The target was a discoidin domain-containing protein from Pseudomonadota, or possibly one domain of it. Its site combined exposed strands, rich in nonpolar side chains, with the N-terminal segment and neighbouring loops.

Target sequence: MIIDGDLMFSDKQDVSATGYSSNTVEIHPNLSPAGLDMAVQIVVRSASSEAATLTVELETSSDNTAWAKVAGVAKPSGEAVFSLSLNNVAGLRKYLRLRYVVSGAFNIMSMLVAGSGFSSAARVGNLPARGQE

Starting sequence of the 93-residue minibinder: GRRFYEFEGDNGKAEALLFTYFIFKFEFSESEIRRIFSKLRRSPSFSSFLKKIKKEGKVRYISSSEFKKFLQSVSGESEGLSNKELLLKILNQ

The two are predicted to dock like this:
Amino acid sequence: MIIDGDLMFSDKQDVSATGYSSNTVEIHPNLSPAGLDMAVQIVVRSASSEAATLTVELETSSDNTAWAKVAGVAKPSGEAVFSLSLNNVAGLRKYLRLRYVVSGAFNIMSMLVAGSGFSSAARVGNLPARGQE
Amino acid sequence: GRRFYEFEGDNGKAEALLFTYFIFKFEFSESEIRRIFSKLRRSPSFSSFLKKIKKEGKVRYISSSEFKKFLQSVSGESEGLSNKELLLKILNQ
């Protein structure tokens, strides 16, 4: 898995009501899911209480205007760090964002991570460098 | 600037999630994280801990209580320290 700071959906975002990640992440149009290992990683830096709930929904769009939900994950109770695999998620388009469905308030870091055989910087932000060890 | 970190092999996904925990929850620097990983990888229980990073369907997460048990074994501490405090103790050993 490649960690790239340019693929963040949220960077210490305060979420006090159901809403969207402050950033969208653009994936390259030729990033077909076949053979690509991707995940959304989520860190809850703080929560308003132990009773607060968070569901993270992945949305995708071709035009950054019309969005469809393609995946989701409920935050595991008592745990602050989790990820959602995208390996078998069909219908990913050019634009990705997260929807945070909340009861309570959270401070969130979230990002897209990709497999080591493919540099996300080469595909999303800066072509064509391939990630090698 | 922009950073790239790669985690490969059977434990690569688990290590990537652990790295995310260190940098975003605890806000350690890259040099501190490198030192933490160096010390954790020396522990004979690190492989076993990585296998305890649970996968339930498409979801992977780090159990705070299992991580605490592991950090206590590495640091030699038995006090009621937080995971961040235990990591700081490990950094200073």

All structures and outcomes here were predicted rather than measured, and real binding may differ.

The binder's N-terminal loop paired with target M1 and I3, its first helix crossed target Q41, V43 and V81, and a later loop followed target V81 to S85. Each round was compared with the working design, the best so far.

## Round 1

With E8L/F24W, the modelled interface deteriorated sharply. Binder E8 had touched target S116, and F24 had nestled among target M8, V43, M109 and M111. Tryptophan may have been too bulky, but no reliable placement emerged.

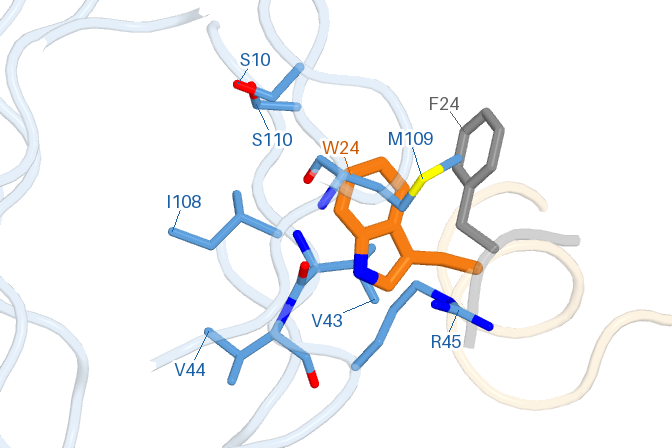
F24W overlaid on the earlier pose near target V43, R45 and M109, with the old side chain gray, the new orange and target residues blue. Throughout, dashed lines are the polar contacts of just the one model drawn; the text follows the consensus of the predictions, so the two can differ.

## Round 2

Y5V/Y21V/F24I also caused a large deterioration, leaving the binding mode uncertain. The binder's aromatic residues had covered target I3, V81 and the methionine-rich patch, respectively. Smaller, branched replacements plausibly covered too little.

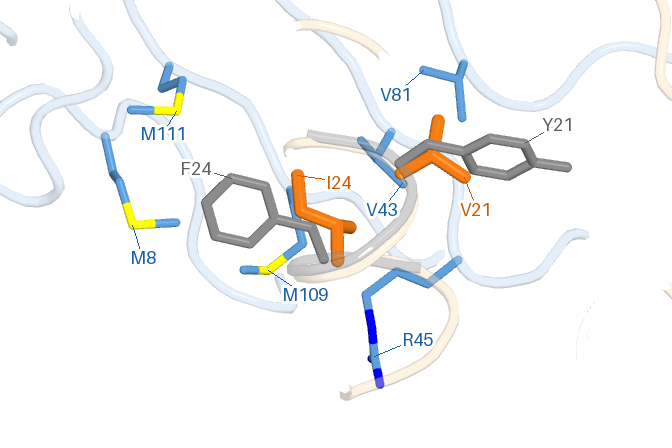
F24I and Y21V overlaid on the earlier pose near target M8, V43, V81 and M111.

## Round 3

K13L/A16S/K25Y greatly improved the modelled interface and became the working design. Binder L13 kept contact with target M1 but gave up lysine's salt bridge to D37. S16 added a hydrogen bond to target Q41. Y25 traded a hydrogen bond to target R45's backbone for packing against V43, R45 and A80. Added polar pairing and buried surface could both have helped.

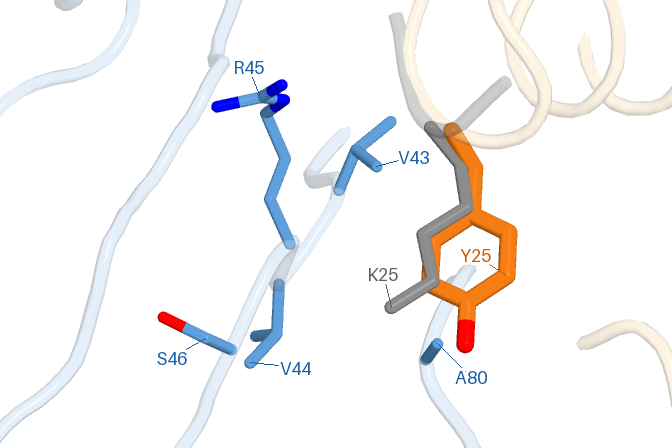
K25Y beside target V43, R45 and A80.

## Round 4

Under R2S/F19Y/Y25V, the modelled interface deteriorated markedly. Binder position 2 exchanged its salt bridge with target D4 for a backbone hydrogen bond to G5. Y19 still met target I3, but V25 only grazed V43 and V81, suggesting that valine lacked the ring's reach.

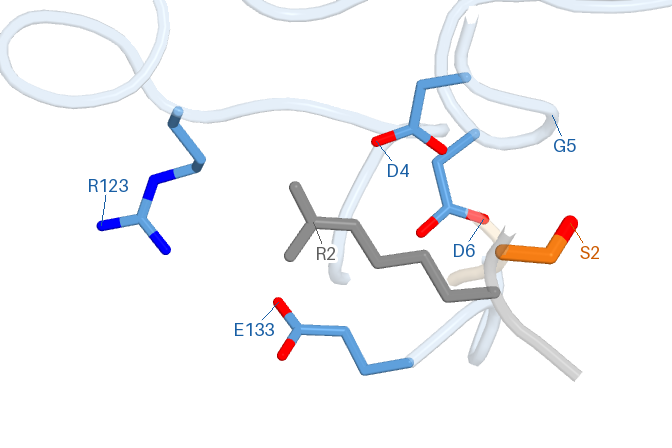
R2S near target D4, G5 and D6.

## Round 5

E27D/K58L brought a steep deterioration. In the binder, E27 had formed salt bridges with target K12 and R45, and K58 had paired backbones with target S85. The variant could not be placed reliably, leaving the cause unclear.

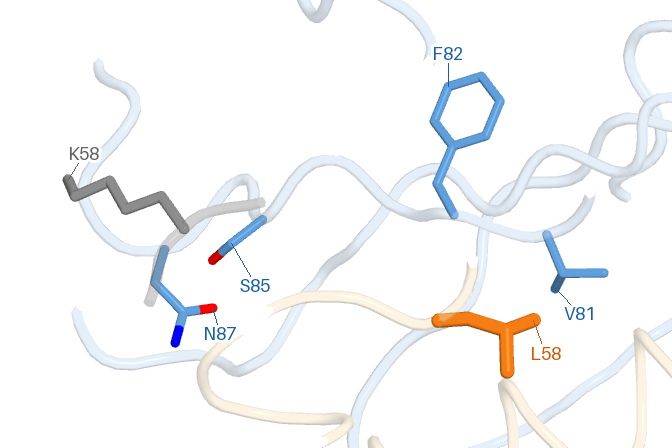
K58L overlaid on the earlier pose near target S85 and N87.

## Round 6

The modelled interface deteriorated severely with T20Y/Y25W. Binder Y20 reached target I3 and V113 but lost threonine's hydrogen bond to Q41, while W25 made only faint contact. The binder shifted and lost its backbone pairing with target M1 and I3, possibly displaced by the larger rings.

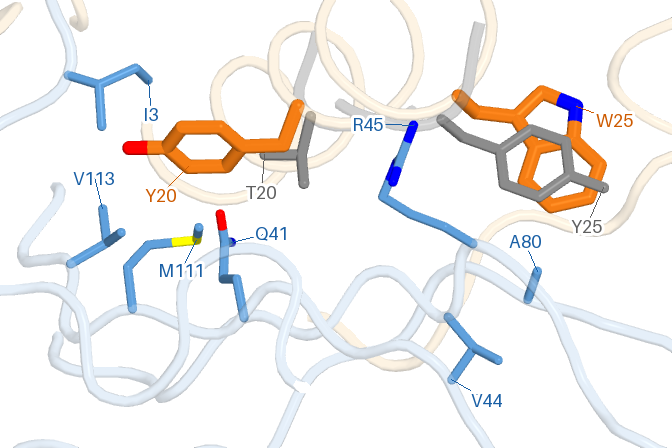
T20Y and Y25W with target I3, Q41, R45 and V113.

## Round 7

R2M/Y25E/E27M produced a large deterioration, with no dependable pose. The mutations removed the binder charges facing target D4, K12 and R45, and put a carboxylate where a ring had covered target V43. Any of these could have been costly.

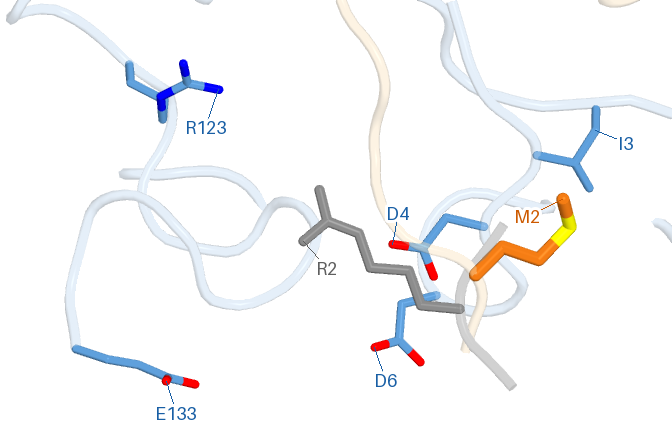
R2M near target D4 and D6.

## Round 8

After G12D/E27D/I62A, the modelled interface again deteriorated greatly, and placement was uncertain. Binder G12 had brushed target M1, E27 had faced target K12 and R45, and I62 had paired backbones with target V81. Aspartate may have crowded the space glycine left free.

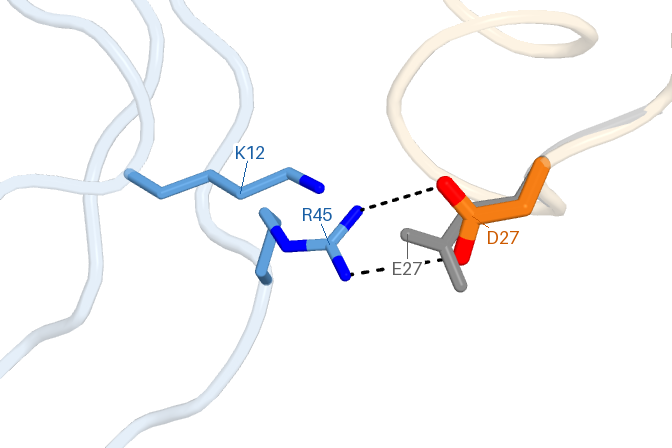
E27D with target K12 and R45.

## Round 9

A sharp deterioration followed F4I/L17V/S64H. Binder F4 had rested on target I2, L17 had covered target Q41, V81 and F82, and S64 had hydrogen-bonded to target E79. The replacements made only glancing contacts, and binder I62 lost its backbone pairing, suggesting a looser fit throughout.

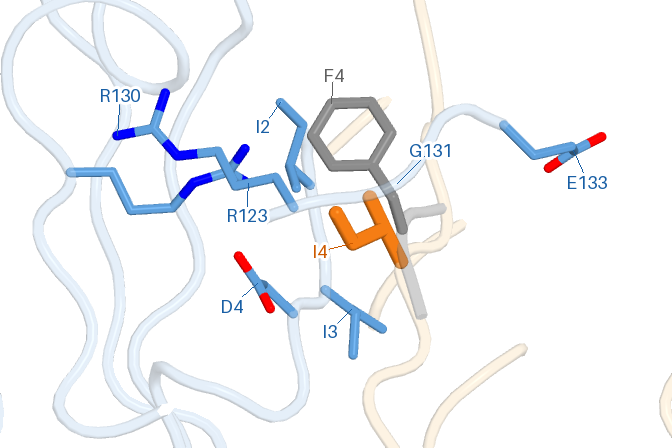
F4I near target I2, I3 and D4.

## Round 10

With Y5V/S16Q/T20Q, the modelled interface deteriorated heavily. The binder adopted a different pose in which no mutated residue held a lasting contact. Glutamine was perhaps too long to reproduce the hydrogen bonds from binder S16 and T20 to target Q41.

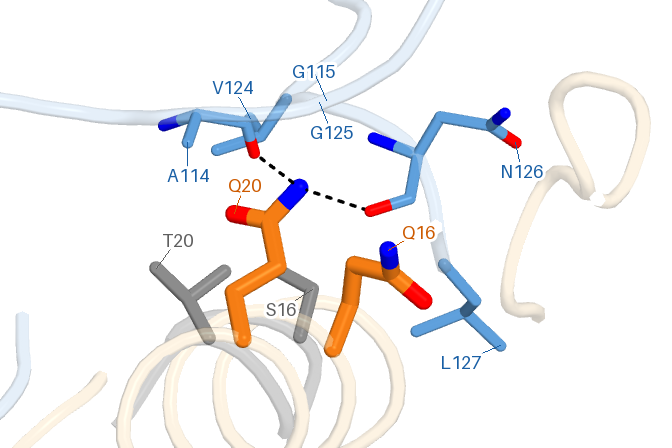
T20Q and S16Q near target A114, G115 and N126, with the old binder overlaid on the new pose.

## Round 11

F7M/L13Q left the modelled interface about as good as before, and was not kept. Both binder positions lost their firm contact with target M1, and Q13 merely skimmed target D37. The pose shifted and binder F19 met target M1, perhaps compensating.

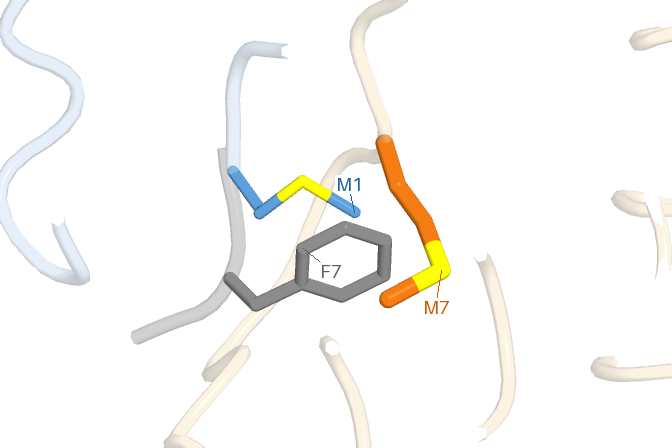
F7M beside target M1, with the old binder overlaid on the new pose.

## Round 12

L17R/R60G made the modelled interface deteriorate substantially. Binder R17 hydrogen-bonded to target S83 but abandoned leucine's packing on Q41, V81 and F82. G60 retained its backbone pairing with target S83. Lost nonpolar contact or a more flexible loop could explain the result.

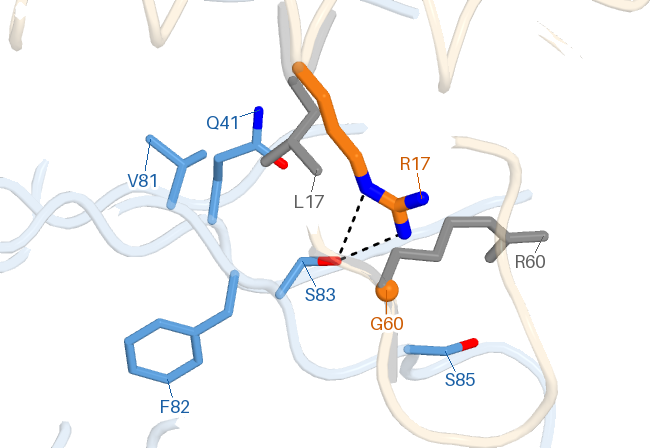
L17R and R60G with target Q41, V81, F82 and S83.

## Round 13

The modelled interface improved with E27D/K58Q, which joined the working design. Binder D27 kept the salt bridge to target R45 but not K12. Q58 lay against target S85 instead of pairing backbones, and binder V59 gained a hydrogen bond to target S83. This variant differed from round 5's only at position 58, so glutamine was favored over leucine, perhaps because the surroundings were polar.

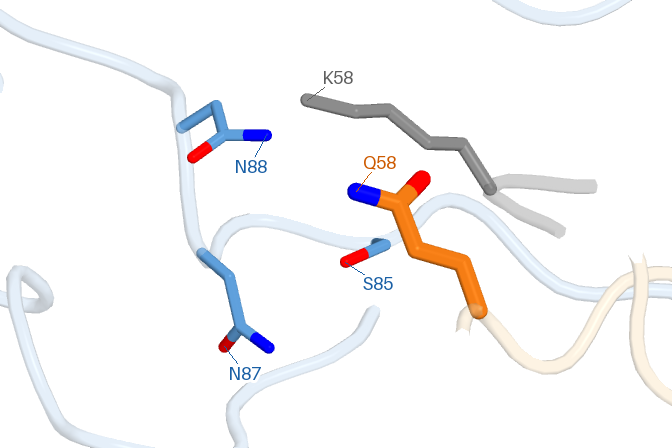
K58Q beside target S85, N87 and N88.

## Round 14

R2G/F4D/F24L led to a large deterioration and a shifted pose. Binder positions 2 and 4 let go of target D4, D6 and I2, possibly because the loop now presented an acid to an acidic segment. L24 retained target M8 and M109 but lost V43 and M111.

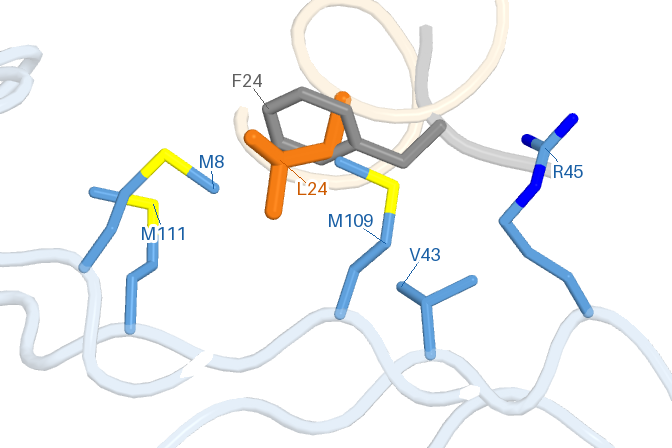
F24L among target M8, V43, M109 and M111.

## Round 15

With E8H/G12D, the modelled interface deteriorated strongly. Binder H8 made no persistent contact. D12 hydrogen-bonded to target S116 but sat near the likewise negative D37. Repulsion may have driven the accompanying shift, which separated binder S16, L17 and Y25 from target Q41, V81 and R45, respectively.

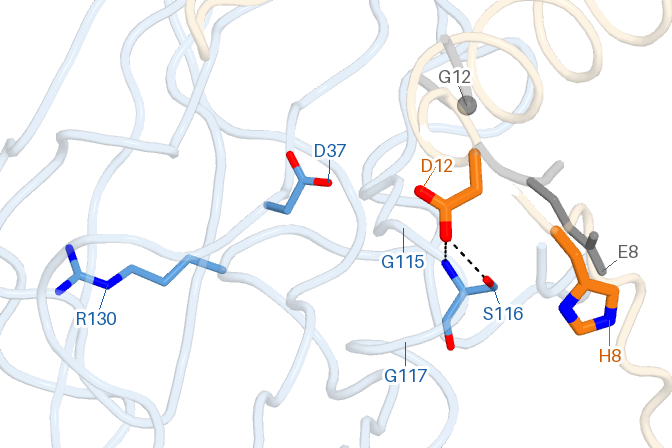
G12D and E8H near target D37, S116 and R130.

## Round 16

R2W/Y25R caused a moderate deterioration. Binder W2 lay against target G5 and M8, forfeiting the salt bridges to D4 and D6. R25 still covered target V43 and A80 and hydrogen-bonded to V44's backbone, so its long chain may have partly replaced the ring.

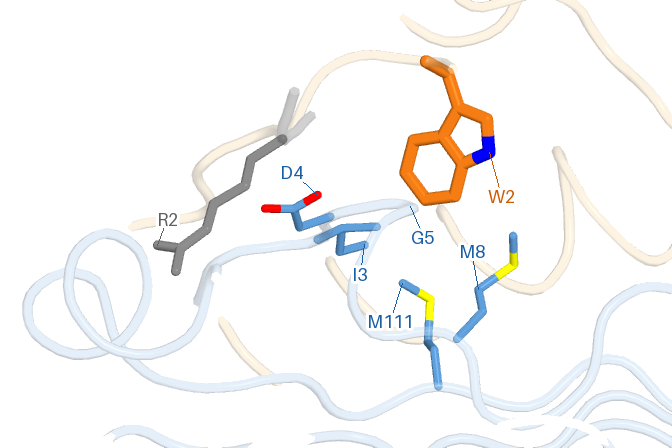
R2W near target D4, G5 and M8, with the old binder overlaid on the new pose.

## Round 17

The modelled interface deteriorated considerably under R3Y/Y61F. Binder Y3 gained backbone pairing and packing with target I3, and F61 preserved tyrosine's contacts with target P76, E79 and F82. Losses elsewhere offered a possible explanation: binder R2, Y5 and S64 gave up interactions with target D6, I3 and E79, respectively.

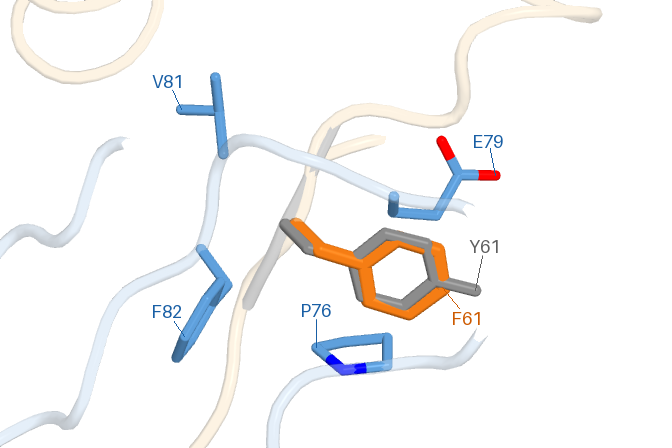
Y61F against target P76, E79 and F82.

## Round 18

S16A/Y25G/R60Y gave a large deterioration and no trustworthy placement. The binder lost the hydroxyl that had bonded target Q41 and the ring that had covered target V43 to R45, while glycine may have weakened its helix. Binder R60 had bonded target S83 through its backbone, so tyrosine's role was unclear.

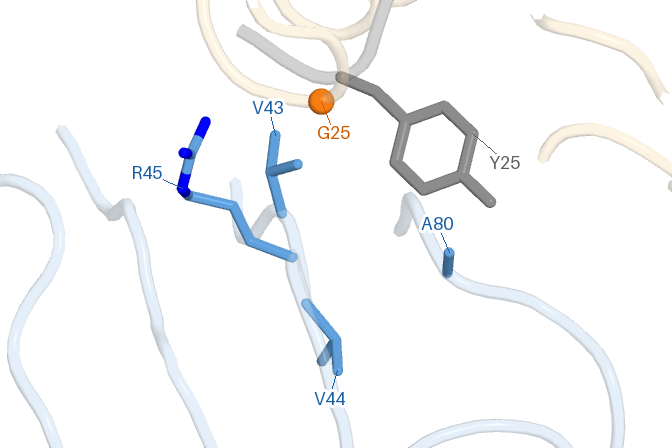
Y25G near target V43, V44, R45 and A80.

## The final design

The best design came from round 13 and carried K13L/A16S/K25Y/E27D/K58Q. Its modelled interface was confidently predicted and greatly improved over the start.

Final sequence: GRRFYEFEGDNGLAESLLFTYFIFYFDFSESEIRRIFSKLRRSPSFSSFLKKIKKEGQVRYISSSEFKKFLQSVSGESEGLSNKELLLKILNQ

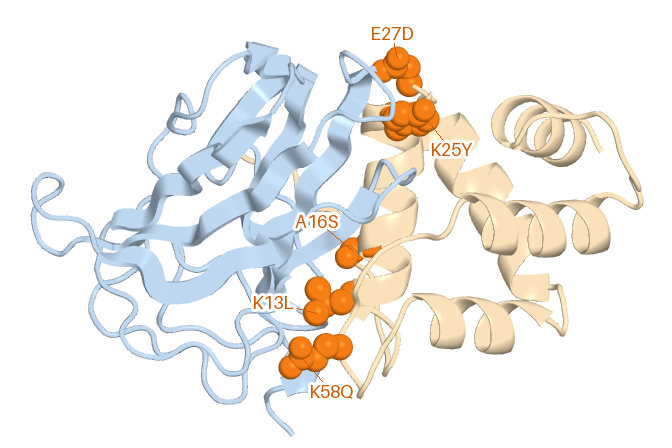
The final complex, with the target pale blue, the binder pale orange and mutated side chains as orange spheres.

Because mutations came in groups, most individual preferences remained inferences. The predictions favored a nonpolar helix face: binder F24 among target M8, V43, M109 and M111, Y25 over target V43 and A80, and L17 and Y21 against target V81. Small hydroxyl side chains at binder positions 16 and 20 suited target Q41.

Around this core, the predictions favored arginine at binder position 2 for target D4 and D6, an acid at 27 for target R45, and glutamine over leucine at 58. Backbone hydrogen bonds held the flanks at target M1, V81 and S83, supported by binder Y61 on target F82 and S64 at target E79. Binder positions 7 and 13 appeared more tolerant. The predictions argued against resizing F24, shrinking L17 or Y25, enlarging S16 or T20, and placing a negative charge beside target D37.